A lone tryptophan sits on a helix of the target, a glutaredoxin from Myxococcales.

Target sequence: MSASIVVYRTRFCPYCIRANFLLKGKGVPFEEIDVSGDLERRAWLREATGQHTVPQIFINDRSIGGYSELSALDRSGQLDRLLAEEPQR

Starting nanobody: QVQLVESGGGMVQPGGSLRLSCAASGFTFSYYSMSWVRRAPGKGPEWVSTISFNGNRISYAESVEGRFTISRDNAKNTLYLQMNSLKPEDTALYYCAKNNGSLPPYERGYWGQGTQVTVSS

In silico complex, binder last:
């Protein structure tokens, strides 16, 4: 089974686009959820992550953070390991 | 199974301080962001603060910012809330919550039993 990947994003979001390209480059499936104009879901994201910005990326239910955090995991090789793990629920 | 046990509550005068702790077990603590949520008497849950899995991202509700400090010790599987300059409106049952990426957050089964904080003269 592949990793479970969910990206919360908005329209017109440059870092969301960069996150999309990074994940596509890994060749793994992922879900994007558009929260543009959805004030309730955006508030829930802040409560769940400690951050009010997008993108917010979850892999195997772990809050990775935004593009900066995703990119750092990729540069260190840790992202490939995380993507190879099965969900631990 | 997820277990979260809060402690450190008590009675304190306005302006006082308390430090809450939450002992976590049954999951890999360092994988998840964690939150403090409180319930005042007769009211629904109110988000207080969240800290990311590695501690690098922190957010607070406006009503507590500048007075409360969330922290975590991943080696001890423990979440903390330092509460300073306490006010009567901070009186509530305080819960530790594990976040799992589902919205809405804090779904049933991901909270502790709570620890009571009472701020009164």
């Amino acid at each position: 089974m592949s990793a479970s990947i969910v990206v919360y994003r908005t329209r017109f979001c440059p870092y969301c686009i960069r996150a999309n390209f990074l994940l596509k480059g890994k060749g793994v499936p992922f879900e994007e959820i558009d929260v543009s104009g959805d004030l309730e879901r955006r508030a829930w994201l802040r409560e769940a992550t400690g951050q009010h910005t997008v993108p917010q990326i979850f892999i195997n239910d772990r809050s990775i953070g935004g593009y900066s955090e995703l990119s750092a995991l990729d540069r260190s090789g840790q992202l490939d390991r995380l993507l190879a793990e099965e969900p631990q629920r | 199974q997820v277990q979260l046990v809060e402690s450190g509550g008590g009675m304190v005068q306005p302006g006082g301080s308390l430090r809450l702790s939450c002992a976590a077990s049954g999951f890999t603590f360092s994988y998840y962001s964690m939150s403090w949520v409180r319930r005042a008497p007769g009211k629904g849950p109110e988000w207080v603060s969240t800290i990311s899995f590695n501690g690098n991202r922190i957010s607070y509700a406006e009503s507590v910012e500048g007075r409360f400090t969330i922290s975590r010790d991943n080696a001890k599987n423990t979440l903390y809330l330092q509460m300073n300059s306490l006010k009567p409106e901070d009186t509530a049952l305080y819960y530790c919550a594990k976040n799992n990426g589902s919205l809405p957050p804090y779904e049933r089964g991901y909270w502790g039993q709570g620890t009571q904080v009472t701020v009164s003269s």

Every structure and outcome here comes from computation, with no affinity measured. Numbering runs sequentially along each chain, not by an antibody scheme, and residues belong to the binder unless marked as the target's. Each candidate is built on and compared with the baseline, the best design so far.

The first candidate puts one change in each binding loop: T28N in CDR1, F53M in CDR2 and G101P in CDR3. The starting nanobody has no reliable placement on the target, so its residues have no assignable contacts. With these changes included, the binder is predicted to underperform the baseline. It too lacks a dependable pose.

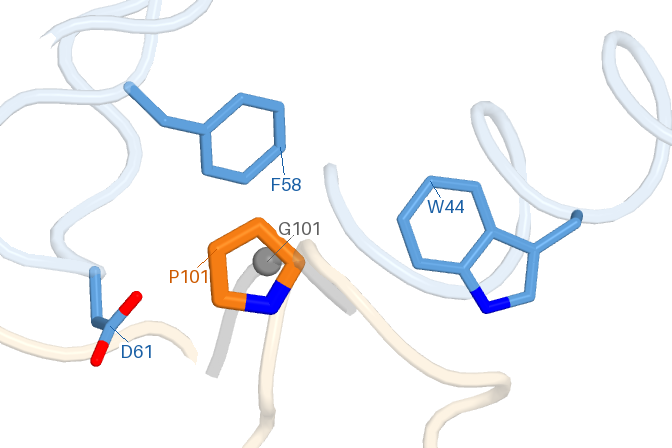
G101P with target W44, F58 and D61, showing the old side chain in gray, the new one in orange and target residues in blue. Here and below, any dashes link polar atoms that lie close in one sampled model; the text follows the consensus of the predictions, so the two can differ.

N99W, N100K and Y106R bring a large ring and two positive charges to CDR3. The predicted outcome is a decline in binding, with no trustworthy contacts to explain it.

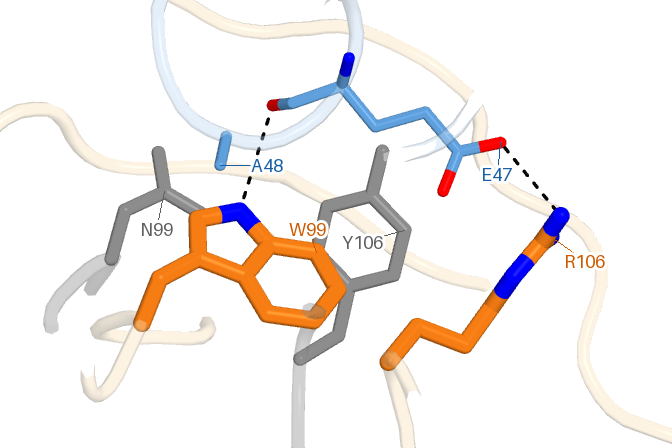
N99W and Y106R with target E47 and A48.

If Y31R in CDR1, T50I in CDR2 and Y106T in CDR3 are made, binding is expected to suffer. Two aromatic rings are gone, and the placement stays uncertain.

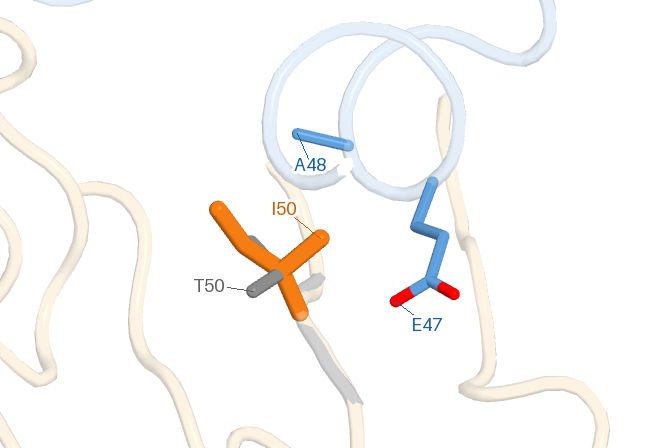
T50I with target E47 and A48, the old binder overlaid on the new pose.

Y32H in CDR1 and F53W in CDR2 each exchange one ring for another. The pair is worth a look because even these swaps impair predicted binding, though no settled pose shows why.

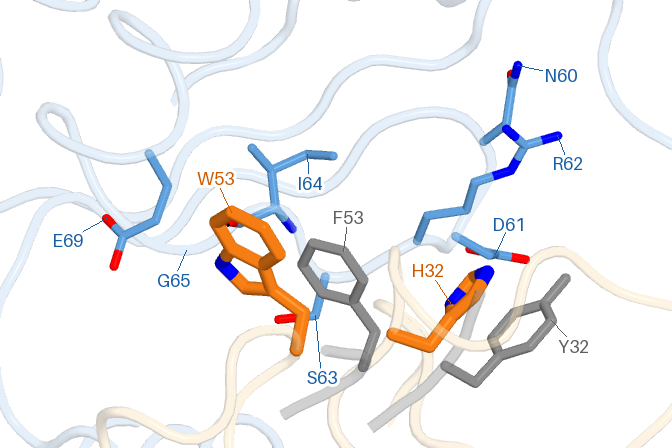
Y32H and F53W with target D61, R62, S63 and I64.

Incorporating Y31R, N99S and G101P is expected to reduce affinity. Proline restricts a loop's backbone, but the model is too uncertain to blame it.

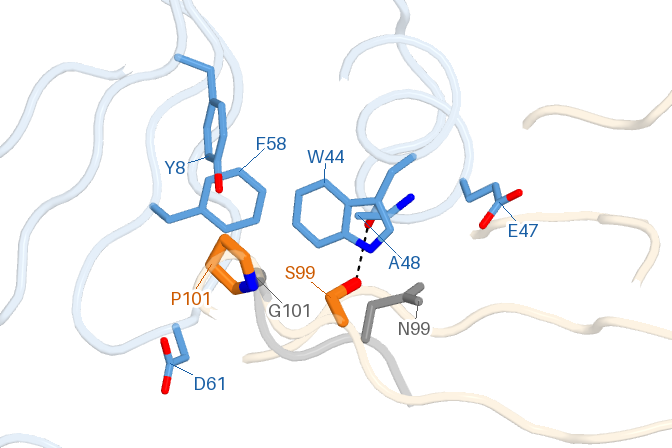
G101P and N99S with target Y8, W44, F58 and D61.

Y32V shrinks a CDR1 side chain, and N100D adds an acid to CDR3. As long as both are present, the binder is predicted to trail the baseline, again without a clear docking position.

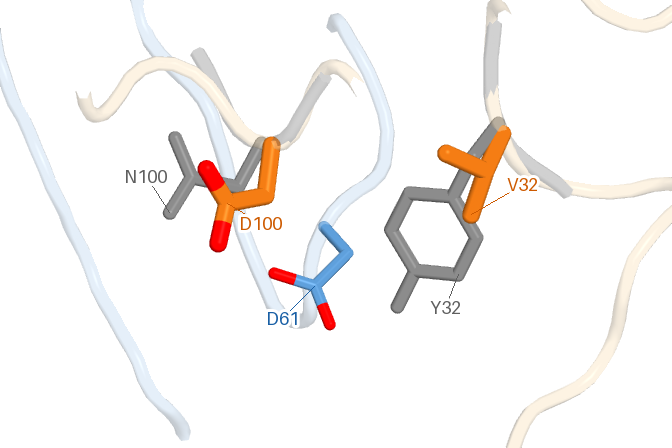
Y32V and N100D with target D61, the old binder overlaid on the new pose.

S33A removes a CDR1 hydroxyl, while L103G and G109D make CDR3 less hydrophobic. The result is weaker computed binding, and the interface remains unresolved.

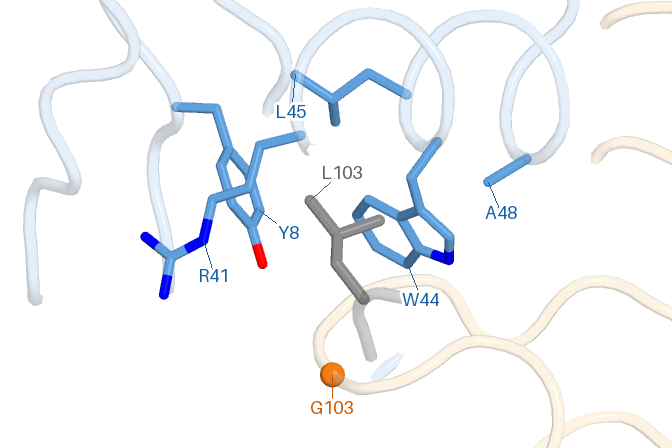
L103G with target Y8, R41, W44 and L45.

If S35G in CDR1 is combined with F53M and N100Y, modelled binding is compromised. No reliable pose emerges, and the starting sequence remains the baseline.

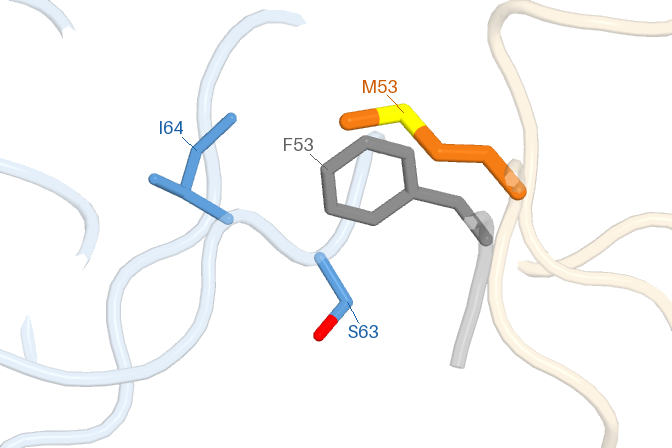
F53M with target S63 and I64.

S33D adds an acid to CDR1, while G101S and S102R add a hydroxyl and a positive charge to CDR3. The set deserves a look because it improves predicted binding, and it becomes the baseline. The binder now has a defined pose, with D33 hydrogen bonding to the backbone of target S63. S101 rests against target V6, F58 and D61, makes backbone hydrogen bonds to target Y8 and D61, and also bonds to that aspartate through its side chain. R102 forms a salt bridge with target E31. These polar pairings plausibly fix the loops on the target's strands, though no change is tested alone.

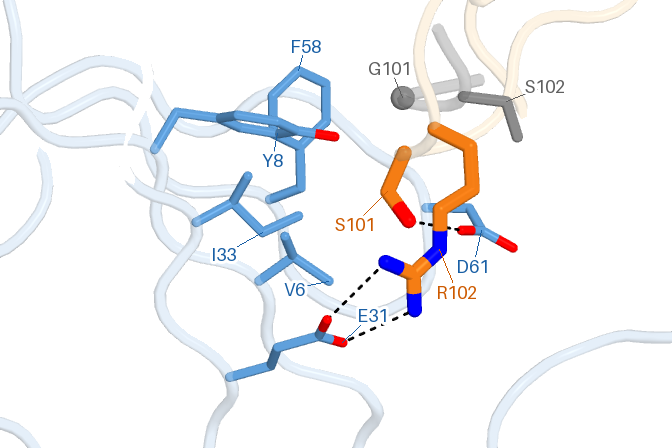
G101S and S102R with target V6, Y8, E31, F58 and D61.

T28L replaces a threonine that grazes target Q88, and P104V replaces a CDR3 proline lying against the tryptophan, target W44. Incorporating both is predicted to reduce affinity sharply. The pose becomes uncertain, perhaps because proline both shapes the loop and offers a flat face to the indole ring, although T28L may share the blame.

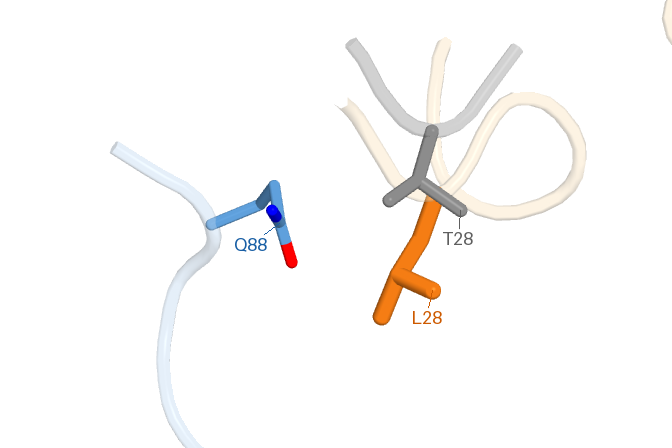
T28L with target Q88.

Y32H alters a tyrosine that contacts target D61 and Q88, and L103V shortens a leucine nestled against target Y8, R41, W44 and L45. With both included, the binder is predicted to outbind the baseline, and both are kept. H32 only brushes target Q88 and R89, V103 only brushes target W44, and P105 leaves target A48. However, T28 now packs against target Q88 and hydrogen bonds to the backbone of target R89 through both its backbone and its side chain. The smaller residues may let CDR1 settle against the target's tail.

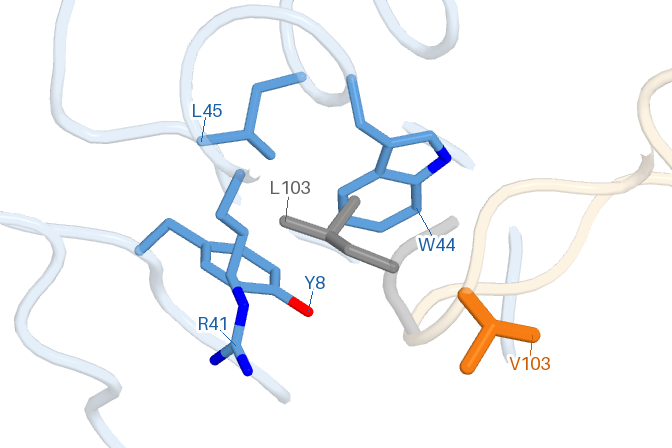
L103V with target Y8, R41, W44 and L45.

T28Y, R57G and N99D come together. T28 holds the target's tail, R57 in CDR2 hydrogen bonds to target S63 and the backbone of target T49, and N99 skims target A48 and D61. The outcome is a steep decline in predicted binding, with no dependable pose. Losing the side-chain hydrogen bonds of T28 and R57 is a likely cause.

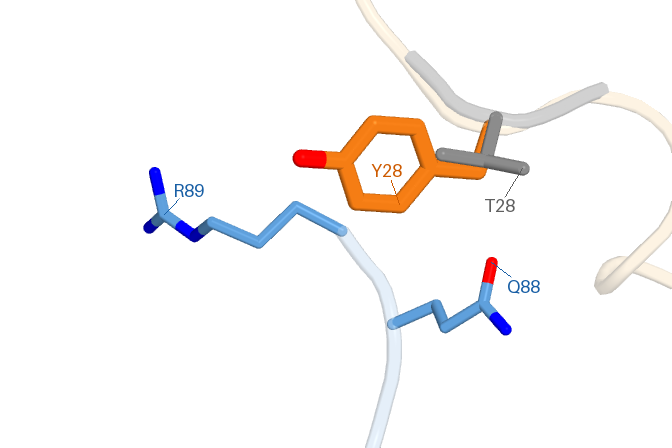
T28Y with target Q88 and R89, the candidate overlaid on the baseline's pose.

Y31H replaces a tyrosine that hydrogen bonds to target N60 and lies against target N60, R62, P87 and Q88, while R102K alters the partner of target E31. If both are made, binding is expected to be badly compromised. The binder can no longer be placed reliably. Lysine keeps the charge but may lack arginine's reach and geometry, and the smaller ring at 31 could also matter.

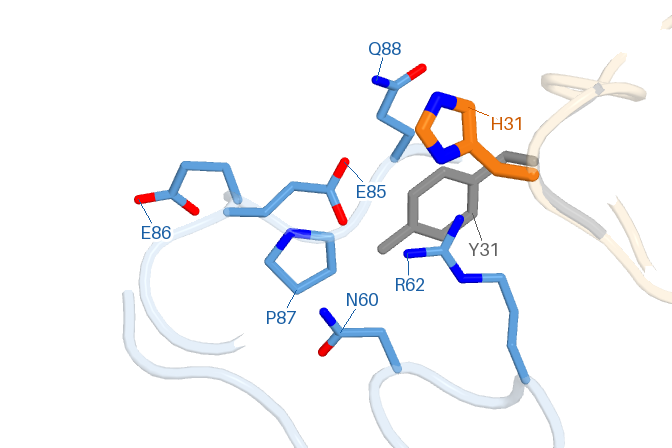
Y31H with target N60, R62, P87 and Q88, the candidate overlaid on the baseline's pose.

Y31D changes the same tyrosine, F53W enlarges a ring resting on target R62, and S101A removes the hydroxyl bonded to target D61. The combination merits a look because it impairs modelled binding. D31 gains a salt bridge with target R62, W53 stays on that arginine, H32 bonds to target Q88, and A101 keeps the packing and backbone bonds. The gains apparently fail to offset the missing hydroxyl bond and the loss of T28's hold on the target's tail.

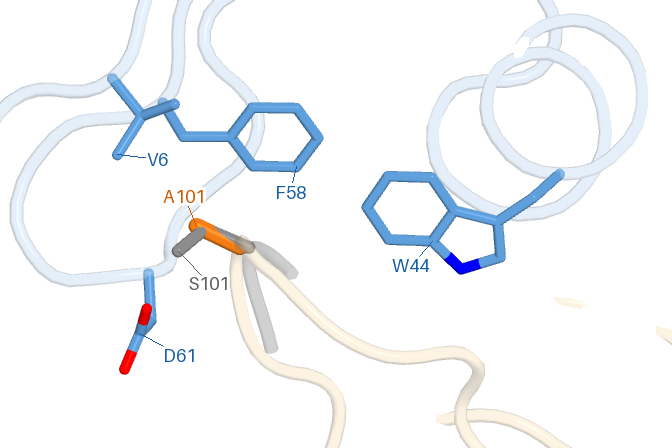
S101A with target V6, W44, F58 and D61.

D33A, S101G and R102F remove side chains that bond to the target's S63 backbone, D61 and E31, respectively. Incorporating them is predicted to cut affinity severely. No firm pose survives, probably because several polar anchors disappear at once.

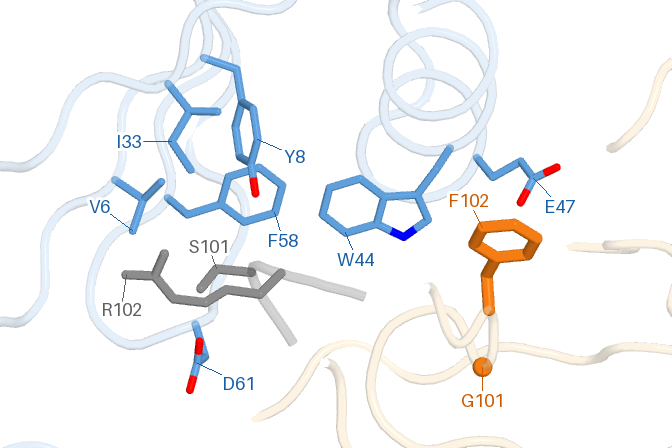
S101G and R102F with target Y8, W44, F58 and D61, the candidate overlaid on the baseline's pose.

N100Y, S101G and R102L rewrite the CDR3 stretch where N100 and S101 meet target D61 and R102 pairs with target E31. As long as these are included, the binder is expected to fall far below the baseline. Its placement is uncertain even with D33 intact, suggesting that CDR1 cannot compensate for this stretch.

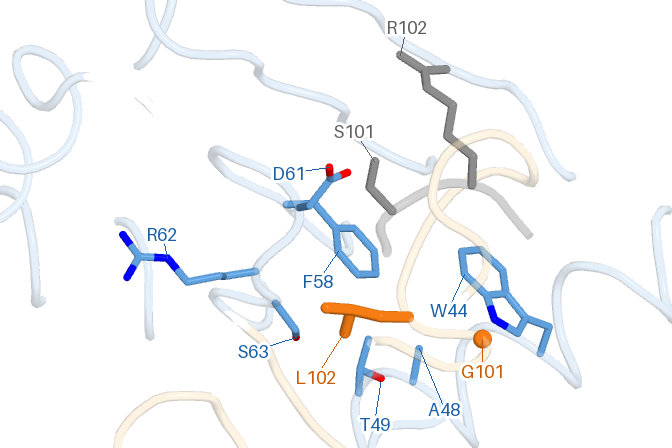
S101G and R102L with target W44, F58 and D61, the candidate overlaid on the baseline's pose.

F27P in CDR1 joins S52N and F53W in CDR2. Beforehand, F27 grazes target R89, S52 has no consistent partner, and F53 rests on target R62. The predicted outcome is an improvement in binding, and all three are carried forward. P27 makes no lasting contact, N52 brushes target S63, and W53 spans target R62 and I64. T50 gains packing against target A48, Y106 against target E47, and R57 bonds to the backbone of target I64. Meanwhile, Y31 leaves target N60 and T28 loses its backbone-to-backbone bond. The wider ring may help seat CDR2, but F53W also appears in two losing candidates, so any benefit may depend on its company.

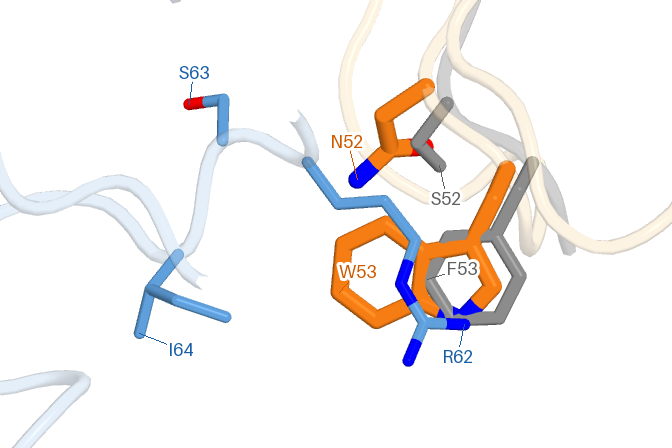
F53W and S52N with target R62, S63 and I64.

H32Y, R102S and V103L restore starting residues where H32 leans on target Q88, R102 pairs with target E31 and V103 skims target W44. If these reversions are made, predicted binding weakens greatly. All three restored residues touch the target only lightly. P105 gains packing against target W44, but the salt bridge goes, and T28, W53 and R57 each lose part of their hold. The missing charge pair is a plausible cause, though it is not isolated.

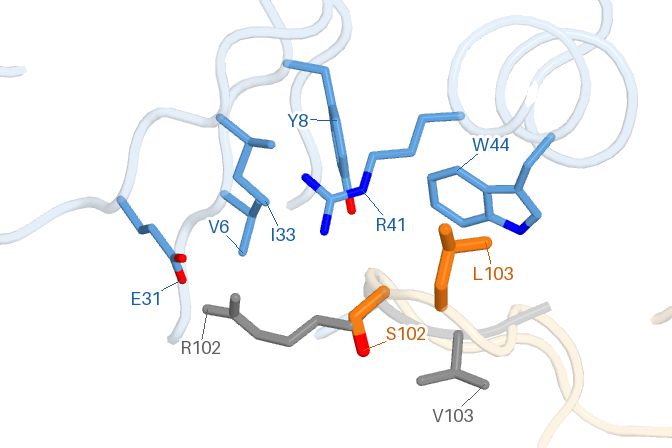
R102S and V103L with target Y8, E31, R41 and W44.

T28Y, R102G and Y106F replace side chains bonded to the target's R89 backbone, E31 and E47, respectively. This set is worth a look because it strongly impairs computed binding. Y28 keeps only the packing on target Q88, G102 makes a backbone hydrogen bond to target W44, and F106 has no stable contact. New contacts elsewhere, including framework W47 against target W44 and a salt bridge from K98 to target D61, seem unable to replace the lost polar bonds.

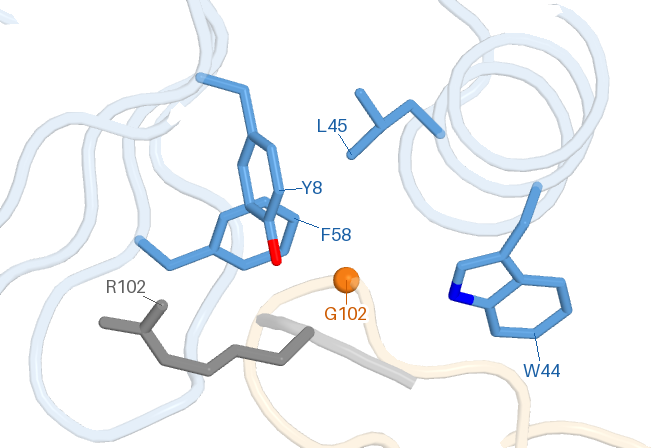
R102G with target Y8, W44, L45 and F58, the old binder overlaid on the new pose.

The best design carries F27P, Y32H, S33D, S52N, F53W, G101S, S102R and L103V. It has a confidently modelled interface and is predicted to bind far better than the start.

Final sequence: QVQLVESGGGMVQPGGSLRLSCAASGPTFSYHDMSWVRRAPGKGPEWVSTINWNGNRISYAESVEGRFTISRDNAKNTLYLQMNSLKPEDTALYYCAKNNSRVPPYERGYWGQGTQVTVSS

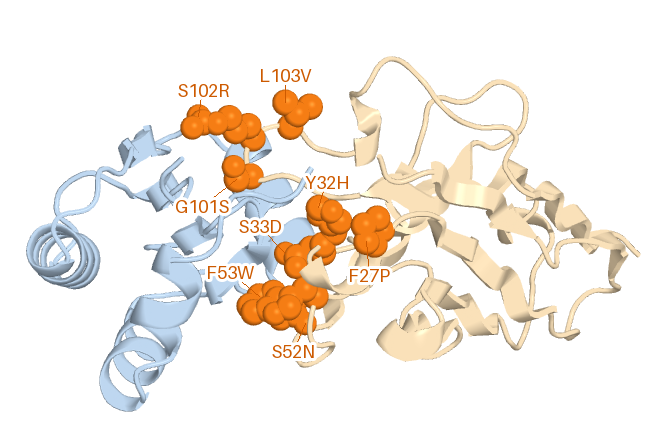
The whole final complex, with the target in pale blue, the binder in pale orange and side chains that differ from the start as orange spheres.

The predictions favor a binder with well-placed polar anchors along the target's strands and the adjoining loop: serine at 101 to fit against target V6 and F58 and bond to target D61, arginine at 102 for target E31, and aspartate at 33 and arginine at 57 for the backbone around target S63. Around these, they favor a broad ring at 53 over target R62 and I64, proline at 104 on target W44, tyrosine at 106 for target E47, and threonine at 28 for the target's tail. Smaller residues at 32 and 103 appear to suit the site despite touching less of it.

Because the changes always come in groups, each preference is an inference. The predictions argue most consistently against replacing R102, removing the hydroxyl of S101 or putting a bulky side chain at 28, even when new contacts form elsewhere.